The target is a hemerythrin-like domain-containing protein from Chloroflexota.

Target sequence: MAQHRHEMYRPIHKAIRHMMYTTAHDLSVADFQGKRSADGALASLESTISLLVLRAGHEEEYVQIALEERPPRFIESFEKDHGNDELVYAQLRKLSSEVGNASGERKSELGNEIYDIYNQFAGIYVEHLYRRSMNCSRHCGTTLPTRNLALSTEPCRPA

Starting binder sequence: GELKELIDELKKSGDSAYYDYLLILGYFIAKSSPRDPMDEEDEKALEELLEELLKSDDEDIRKHAKIYQKYRKFRKQ

The predicted pose of the binder on its target:
């Protein structure tokens, strides 16, 4: 297929959102008193954290190279957002590691804490992910690629 | 199916993109379920790619591949 990187961004964002929503669902319905149920939900969470960590590392590499000619304040803001995400991942990993050795009542408390922290983070992350896909708003007249063929030729003029 | 085609395209463009392989693995594992399974060609392609990543010389790649292998096991229940 002659699809370029440009067209891969839309499927990538859909994939990330899908994984994040799947994890939110799995955590919300899991019975942390049941080992199999808890292990399944935690495996889902580990997979999503793994994806987000890989994405963050990939983004840092490209942004660092592409933005070396940009103002330092932009780079500092970008790096601060990633640092905050890493704090959330560390917290979720710590709570997840405690589930196996916890008492039954504590297992349920951990499940609730993990869900609350994850769900709040996911809402923020999905919002930021959507904003990144809208960064092309500087290009007036840009149309969605999924519209019919008649719209594919509209240029956007920079200021 | 769709997964097999994506893997083939990624291998044509370069094999230094282990991030891309792990991304599509995670997505297809999460997307599929016993109610809406991948076709047989894609299931085989997923197993082969996962096995390849588990044998990577890179410890981080093996670590993430193990996470996805565990996740796939639970998704198939």
């Amino acid at each position: 297929m002659a699809q370029h990187r440009h067209e891969m961004y839309r499927p990538i964002h859909k994939a990330i959102r899908h994984m994040m929503y799947t994890t939110a669902h799995d955590l919300s319905v899991a019975d942390f008193q049941g080992k199999r149920s808890a292990d399944g939900a935690l495996a889902s969470l580990e997979s999503t954290i793994s994806l987000l960590v890989l994405r963050a590392g990939h983004e840092e590499e490209y942004v660092q190279i592409a933005l070396e000619e940009r103002p330092p304040r932009f780079i500092e803001s970008f790096e601060k957002d990633h640092g905050n995400d890493e704090l959330v991942y560390a917290q979720l990993r710590k709570l997840s590691s405690e589930v196996g050795n916890a008492s039954g009542e504590r297992k349920s408390e951990l499940g609730n804490e993990i869900y609350d922290i994850y769900n709040q983070f996911a809402g923020i992350y999905v919002e930021h992910l959507y904003r990144r896909s809208m960064n092309c708003s500087r290009h007036c007249g840009t149309t969605l690629p999924t519209r019919n063929l008649a719209l594919s030729t509209e240029p956007c003029r920079p200021a | 199916g769709e997964l097999k085609e994506l893997i083939d395209e990624l291998k044509k463009s370069g094999d230094s993109a282990y991030y891309d392989y792990l991304l599509i693995l995670g997505y297809f594992i999460a997307k599929s379920s016993p109610r809406d399974p991948m076709d047989e060609e894609d299931e085989k392609a997923l197993e082969e790619l996962l096995e390849e990543l588990l044998k990577s010389d890179d410890e981080d790649i093996r670590k993430h591949a193990k996470i996805y292998q565990k996740y796939r096991k639970f998704r198939k229940q």

All structures and changes in binding described here are computed, not measured.

The first mutant, S16V/A30S, is predicted to improve binding over the starting design and becomes the parent, against which new mutants are compared. In binder helix 2, Ala30 rests against target Met19, and Ser30 keeps that contact while also reaching target Thr22. Loop position 16 makes no lasting target contact as either residue. The added hydroxyl may suit the polar threonine, although the two mutations are not tested separately.

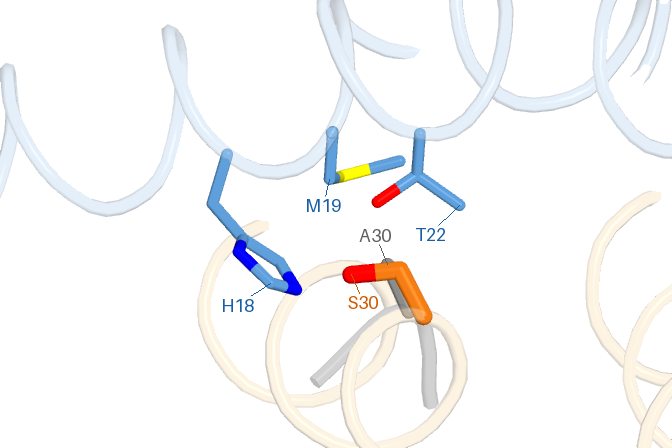
A30S beside target His18, Met19 and Thr22, with the old side chain in gray, the new one in orange and target residues in blue. Dashes in these pictures mark polar contacts in a single prediction; some don't hold up in repeat predictions, and the text doesn't count them.

F74M, in helix 4, is predicted to be harmless but brings no gain, so the parent stays. Methionine covers target Asp39, Gly40 and Ala43 just as phenylalanine does, suggesting that this patch accepts a nonpolar side chain without needing a ring.

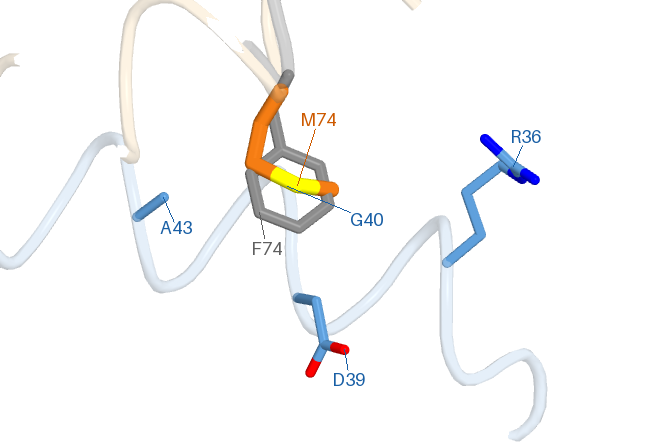
F74M with target Arg36, Asp39, Gly40 and Ala43.

For Y27M/K31N, in helix 2, the predicted effect is strongly negative. Binder Tyr27 lies against target Ala15 and His18, whereas Met27 retains only Ala15. Asn31 keeps the contact that Lys31 makes with target His18 and adds a hydrogen bond, but the binder shifts and its Ser30 leaves target Thr22. Loss of ring packing against the histidine is a plausible cause, though either mutation could be responsible.

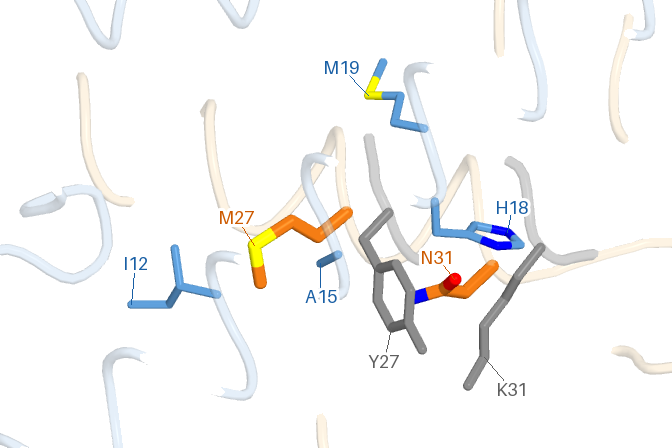
Y27M/K31N with target Ile12, Ala15, His18 and Met19.

I67Y is predicted to impair binding severely. In helix 4, Ile67 spans target Glu46, Ser47 and Ser50, while tyrosine meets only Ser47. The binder moves, gaining contacts with target Pro11, Ile12 and Ile16 but losing packing made by its own Ser30, Lys31 and Tyr68. The ring is probably too bulky for the space that isoleucine fills.

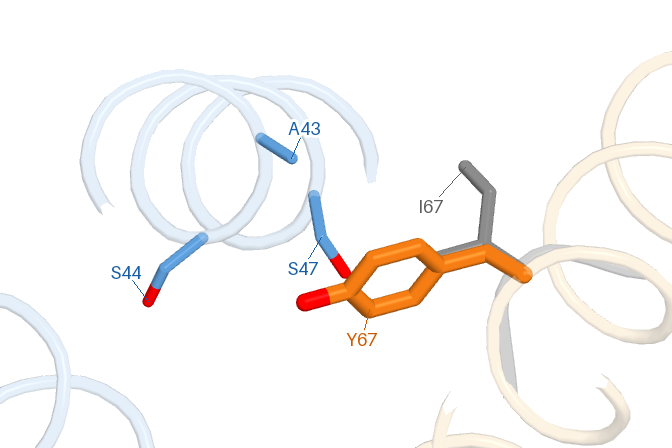
I67Y near target Ala43, Ser44 and Ser47, with the old binder superimposed on the new pose.

Y71R/F74A, also in helix 4, is predicted to be very harmful. Tyr71 sits on target Ser44 and Ser47, and Phe74 on the patch around target Gly40. Neither replacement holds a contact, and the binder adopts a different pose. Removing both rings likely leaves too little surface against these small target residues, but the share of each mutation is unknown.

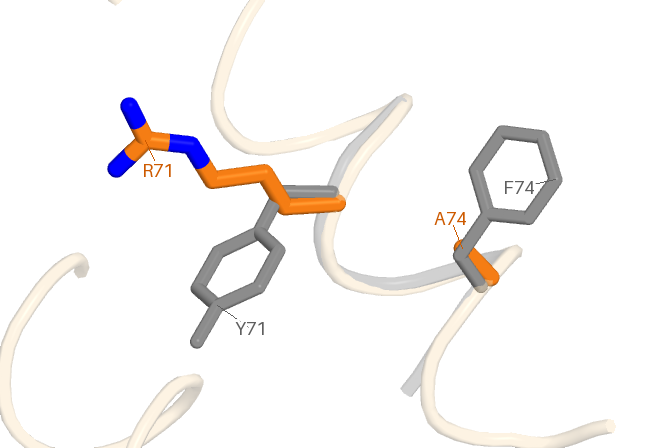
Y71R/F74A, with the old binder superimposed on the new pose and no target residue near enough to draw.

Y19S/D20M leaves predicted binding about the same and is not kept. In helix 2, Tyr19 contacts target Leu54, Arg55 and His58, of which serine retains only Leu54. Met20 reaches target Ile12, where Asp20 has no stable partner. Either the new nonpolar contact offsets the loss, or the tyrosine contributes less than its contacts suggest.

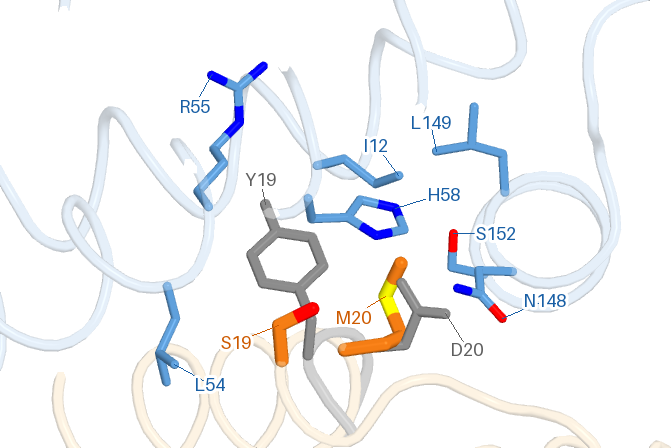
Y19S/D20M with target residues including Ile12, Leu54, Arg55 and His58.

The predicted effect of F74S is negative. Serine only grazes target Gly40 and Ala43 and loses target Asp39, all of which phenylalanine covers. Since methionine is tolerated here, a small polar side chain seems to supply too little packing surface.

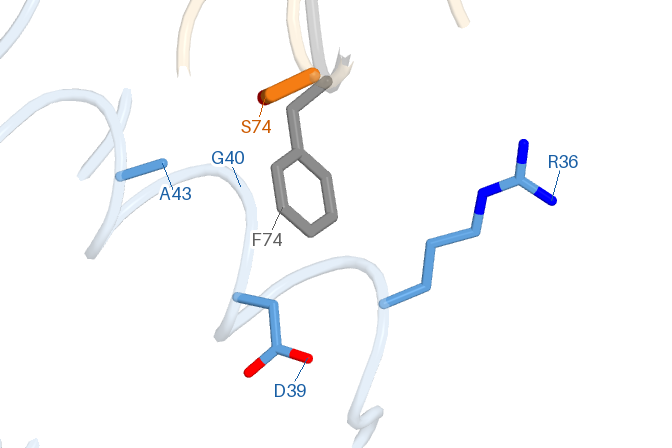
F74S with target Arg36, Asp39, Gly40 and Ala43.

D15M/I67H is predicted to impair binding greatly. Loop position 15 has no persistent contact before or after. His67 merely brushes target Glu46 and Ser47, and as the binder shifts, its His64 loses a hydrogen bond to target Ser50 and its Ser30 and Tyr68 lose packing. Together with I67Y, this suggests that rings fit position 67 poorly, although D15M may contribute.

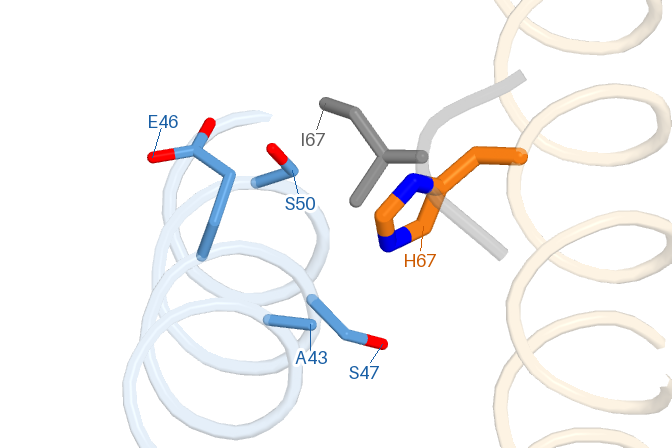
I67H with target Ala43, Glu46, Ser47 and Ser50.

Y68W has a strongly negative predicted effect. Tyr68 in helix 4 rests on target Ser47, but the tryptophan mutant cannot be placed reliably on the target. The larger ring may not fit, though there are no dependable new contacts to confirm this.

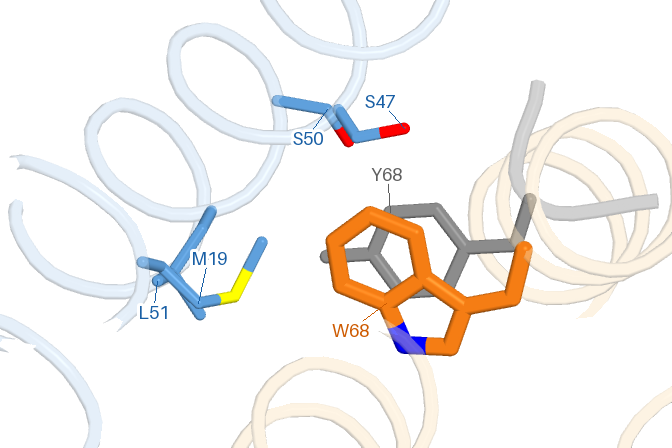
Y68W with target Met19, Ser47, Ser50 and Leu51.

Y19F/L22Q, in helix 2, is predicted to be very harmful. The contacts do not explain this: Phe19 keeps the partners of tyrosine and adds target Leu51, Gln22 meets target Leu54 as Leu22 does, and binder Leu23 gains target Ala15. One possibility is that a polar amide substitutes poorly in a leucine-to-leucine contact.

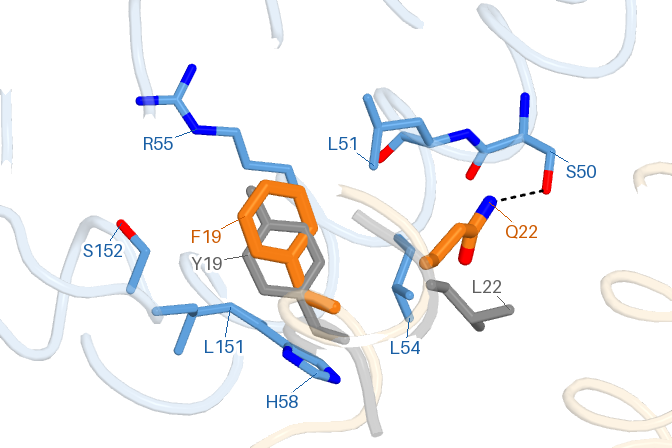
Y19F/L22Q with target residues including Leu51, Leu54, Arg55 and His58.

With K31G/Q77R, predicted binding is greatly impaired. Gly31 nearly loses the contact of Lys31 with target His18, and glycine may also destabilize helix 2. At the binder's C terminus, Gln77 hydrogen-bonds to target Arg36, whereas Arg77 puts a like charge beside it and is probably repelled. Binder Arg75 gains a salt bridge to target Asp26, but binder His64 loses its hydrogen bond to target Ser50, and binder Ile67 its packing there.

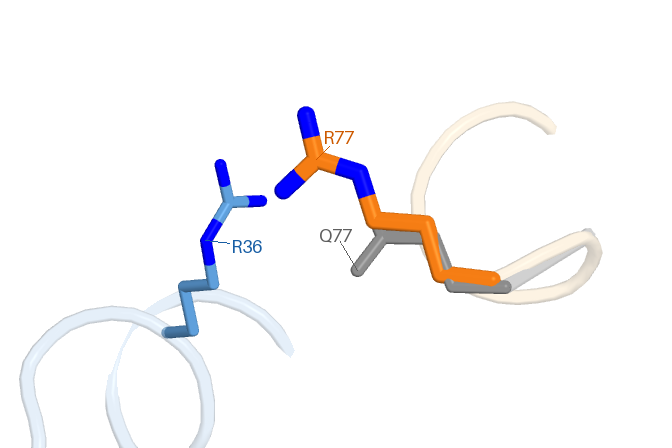
Q77R beside target Arg36.

S30T/F74Y is predicted to impair binding. Thr30 keeps target Met19 and Thr22 and adds His18, Tyr74 covers the same patch as phenylalanine, and binder Tyr71 gains target Ala43. These contacts do not account for the loss, although a shift in pose suggests that the extra methyl or hydroxyl is awkward to accommodate.

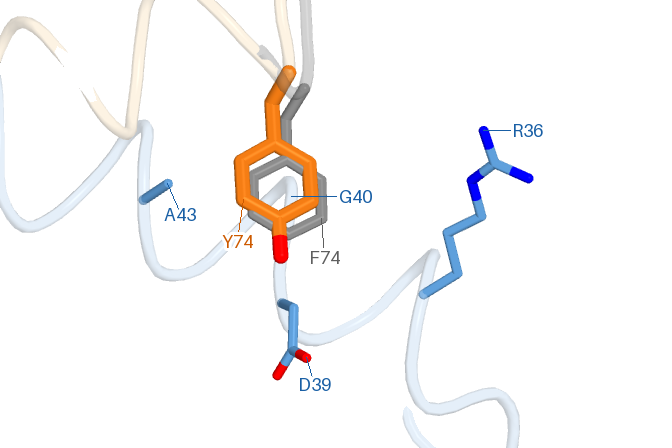
F74Y with target Arg36, Asp39, Gly40 and Ala43.

For D15E/R75Q, the predicted effect is large and negative. Neither acid at loop position 15 holds a target contact. Arg75 in helix 4 lightly touches target Thr22 and Asp26, while Gln75 engages neither, and the binder shifts. Such faint contacts explain little, but the arginine's attraction to the aspartate may matter even at a distance.

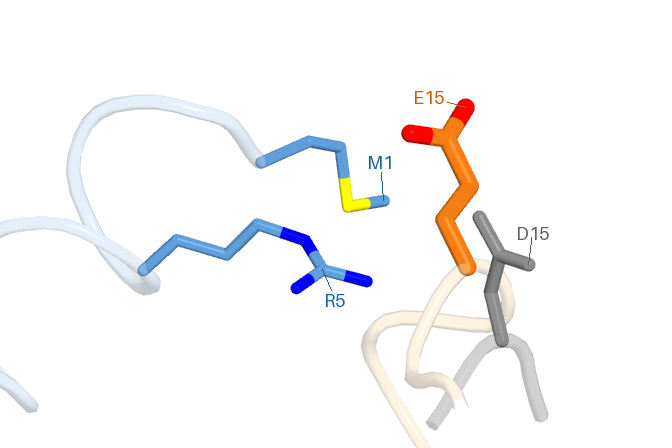
D15E with target Met1 and Arg5.

Y19A/Y71S is predicted to be roughly neutral, and the parent is retained. Ala19 still meets target Leu54 and Arg55 but not His58, while Ser71 gives up the contacts of Tyr71 with target Ser44 and Ser47. Neither tyrosine appears indispensable, although this mutant sits in a different pose, which may mask the losses.

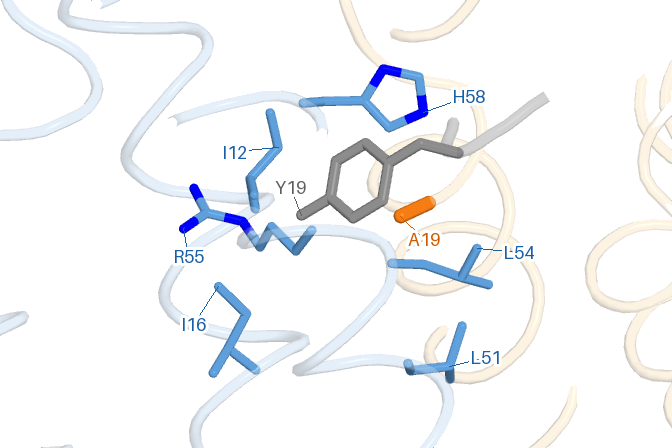
Y19A with target residues including Leu51, Leu54, Arg55 and His58.

L6A, in helix 1, makes little difference to predicted binding and is not carried forward. Neither side chain engages the target consistently, which may explain the tolerance. Elsewhere, binder Lys70 gains target Ala43 as binder Phe74 loses target Asp39 and Ala43.

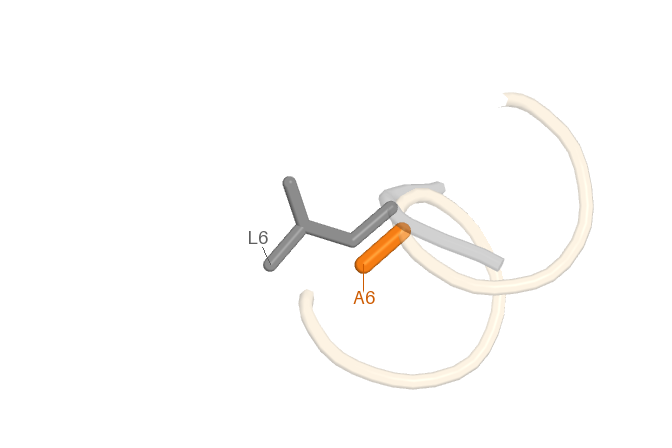
L6A, with no target residue near enough to draw.

H64Q is predicted to be helpful, and this mutant becomes the parent. In helix 4, His64 hydrogen-bonds to target Ser50 and lies against Ser50 and Leu54. Glutamine keeps these contacts, reaches target Leu51 and adds a hydrogen bond to the backbone of target Ser47. Its flexible amide probably meets these polar groups more readily than a rigid ring does. Binder Arg75 also forms a salt bridge with target Asp26 and binder Asp60 meets target Leu54, while binder Leu23 and Ile67 lose target Leu51 and Ser50, respectively.

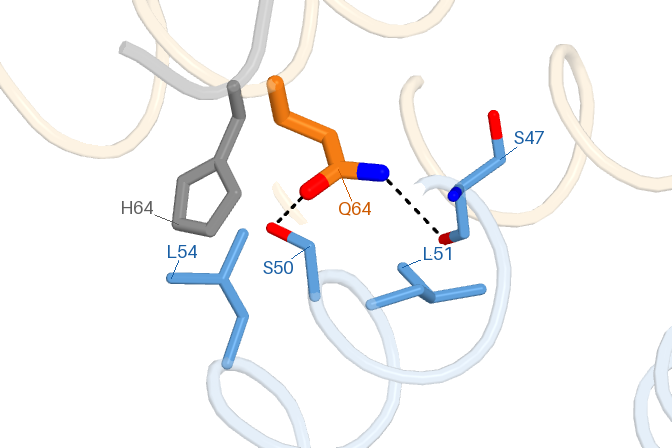
H64Q with target Ser47, Ser50, Leu51 and Leu54.

G1S/L23T is predicted to improve binding, and both mutations join the parent. Position 1 has no regular target contact in either form. In helix 2, Leu23 touches target Ile12, whereas Thr23 lies against target Ile16 and Leu51 and hydrogen-bonds to target Arg55. The pose shifts, bringing binder Leu10 onto target Met8, and binder Asp20 onto target Ile12 and into a salt bridge with Arg55. Binder Asp60 and Gln64 both leave target Leu54. L23T is not tested alone but is the likelier contributor, since it offers a methyl to the nonpolar residues and a hydroxyl to the arginine.

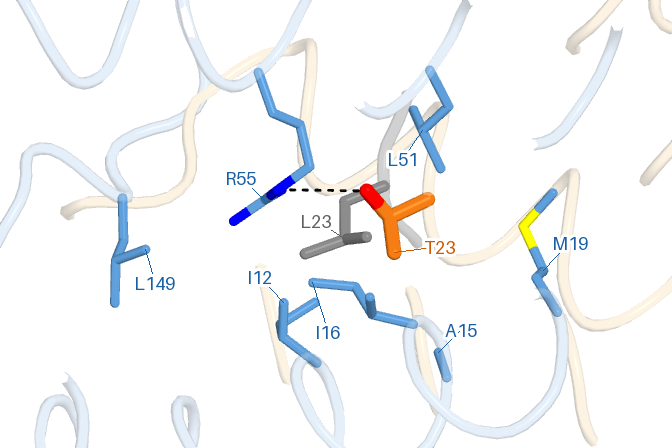
L23T with target residues including Ile12, Ile16, Leu51 and Arg55.

I24V/F74V is predicted to be harmless, without displacing the parent. In helix 2, Val24 only skims target Ile12, against which Ile24 packs. Val74 keeps target Gly40 but not Asp39 or Ala43, and binder Tyr71 also loses Ala43. Valine is tolerated at position 74 where serine, in an earlier parent, is not, so nonpolar character may matter more than size.

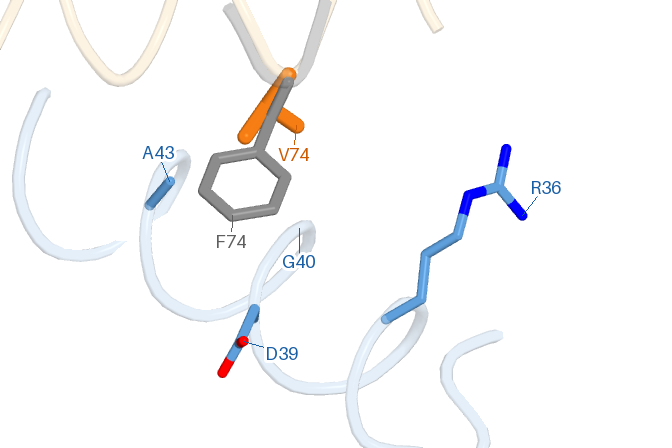
F74V with target Arg36, Asp39, Gly40 and Ala43.

The best design overall carries G1S/S16V/L23T/A30S/H64Q. It is predicted to bind far better than the starting design, and its interface is modelled with confidence.

Final binder sequence: SELKELIDELKKSGDVAYYDYLTILGYFISKSSPRDPMDEEDEKALEELLEELLKSDDEDIRKQAKIYQKYRKFRKQ

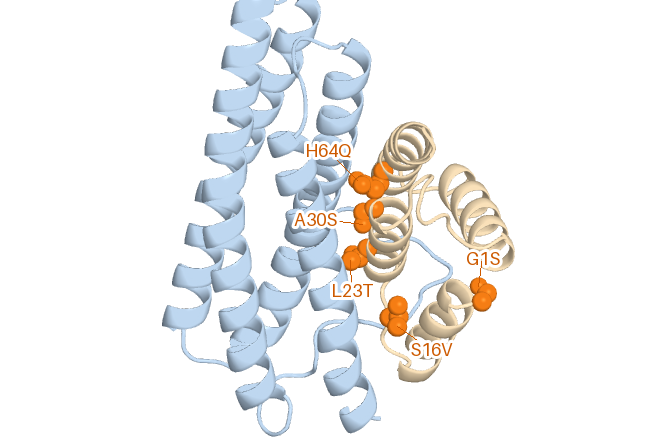
The final complex, with the target in pale blue, the binder in pale orange and side chains that differ from the start as orange spheres.

Against this target, the predictions favor an interface carried by binder helices 2 and 4. On helix 2, they favor small hydroxyl-bearing residues where the target mixes polar and nonpolar groups: Thr23 against target Ile16, Leu51 and Arg55, and Ser30 against target Thr22, with a hydrogen bond to target His18 in the final model. Binder Asp20 pairs with target Arg55. Keeping binder Leu22, Tyr27 and Lys31 also appears preferable, though that evidence comes from double mutants.

On helix 4, the predictions favor an amide at position 64 for hydrogen bonds around target Ser50, isoleucine at 67 and tyrosine at 68 against target Ser47, and a nonpolar side chain at 74 over target Gly40. A positive charge at 75 suits target Asp26, and a neutral amide at the terminal position 77 suits target Arg36. Binder positions 19 and 71 can accept smaller residues in some combinations. The predictions disfavor rings at 67, tryptophan at 68 and serine at 74, and less certainly a polar residue at 22 or a positive charge at 77.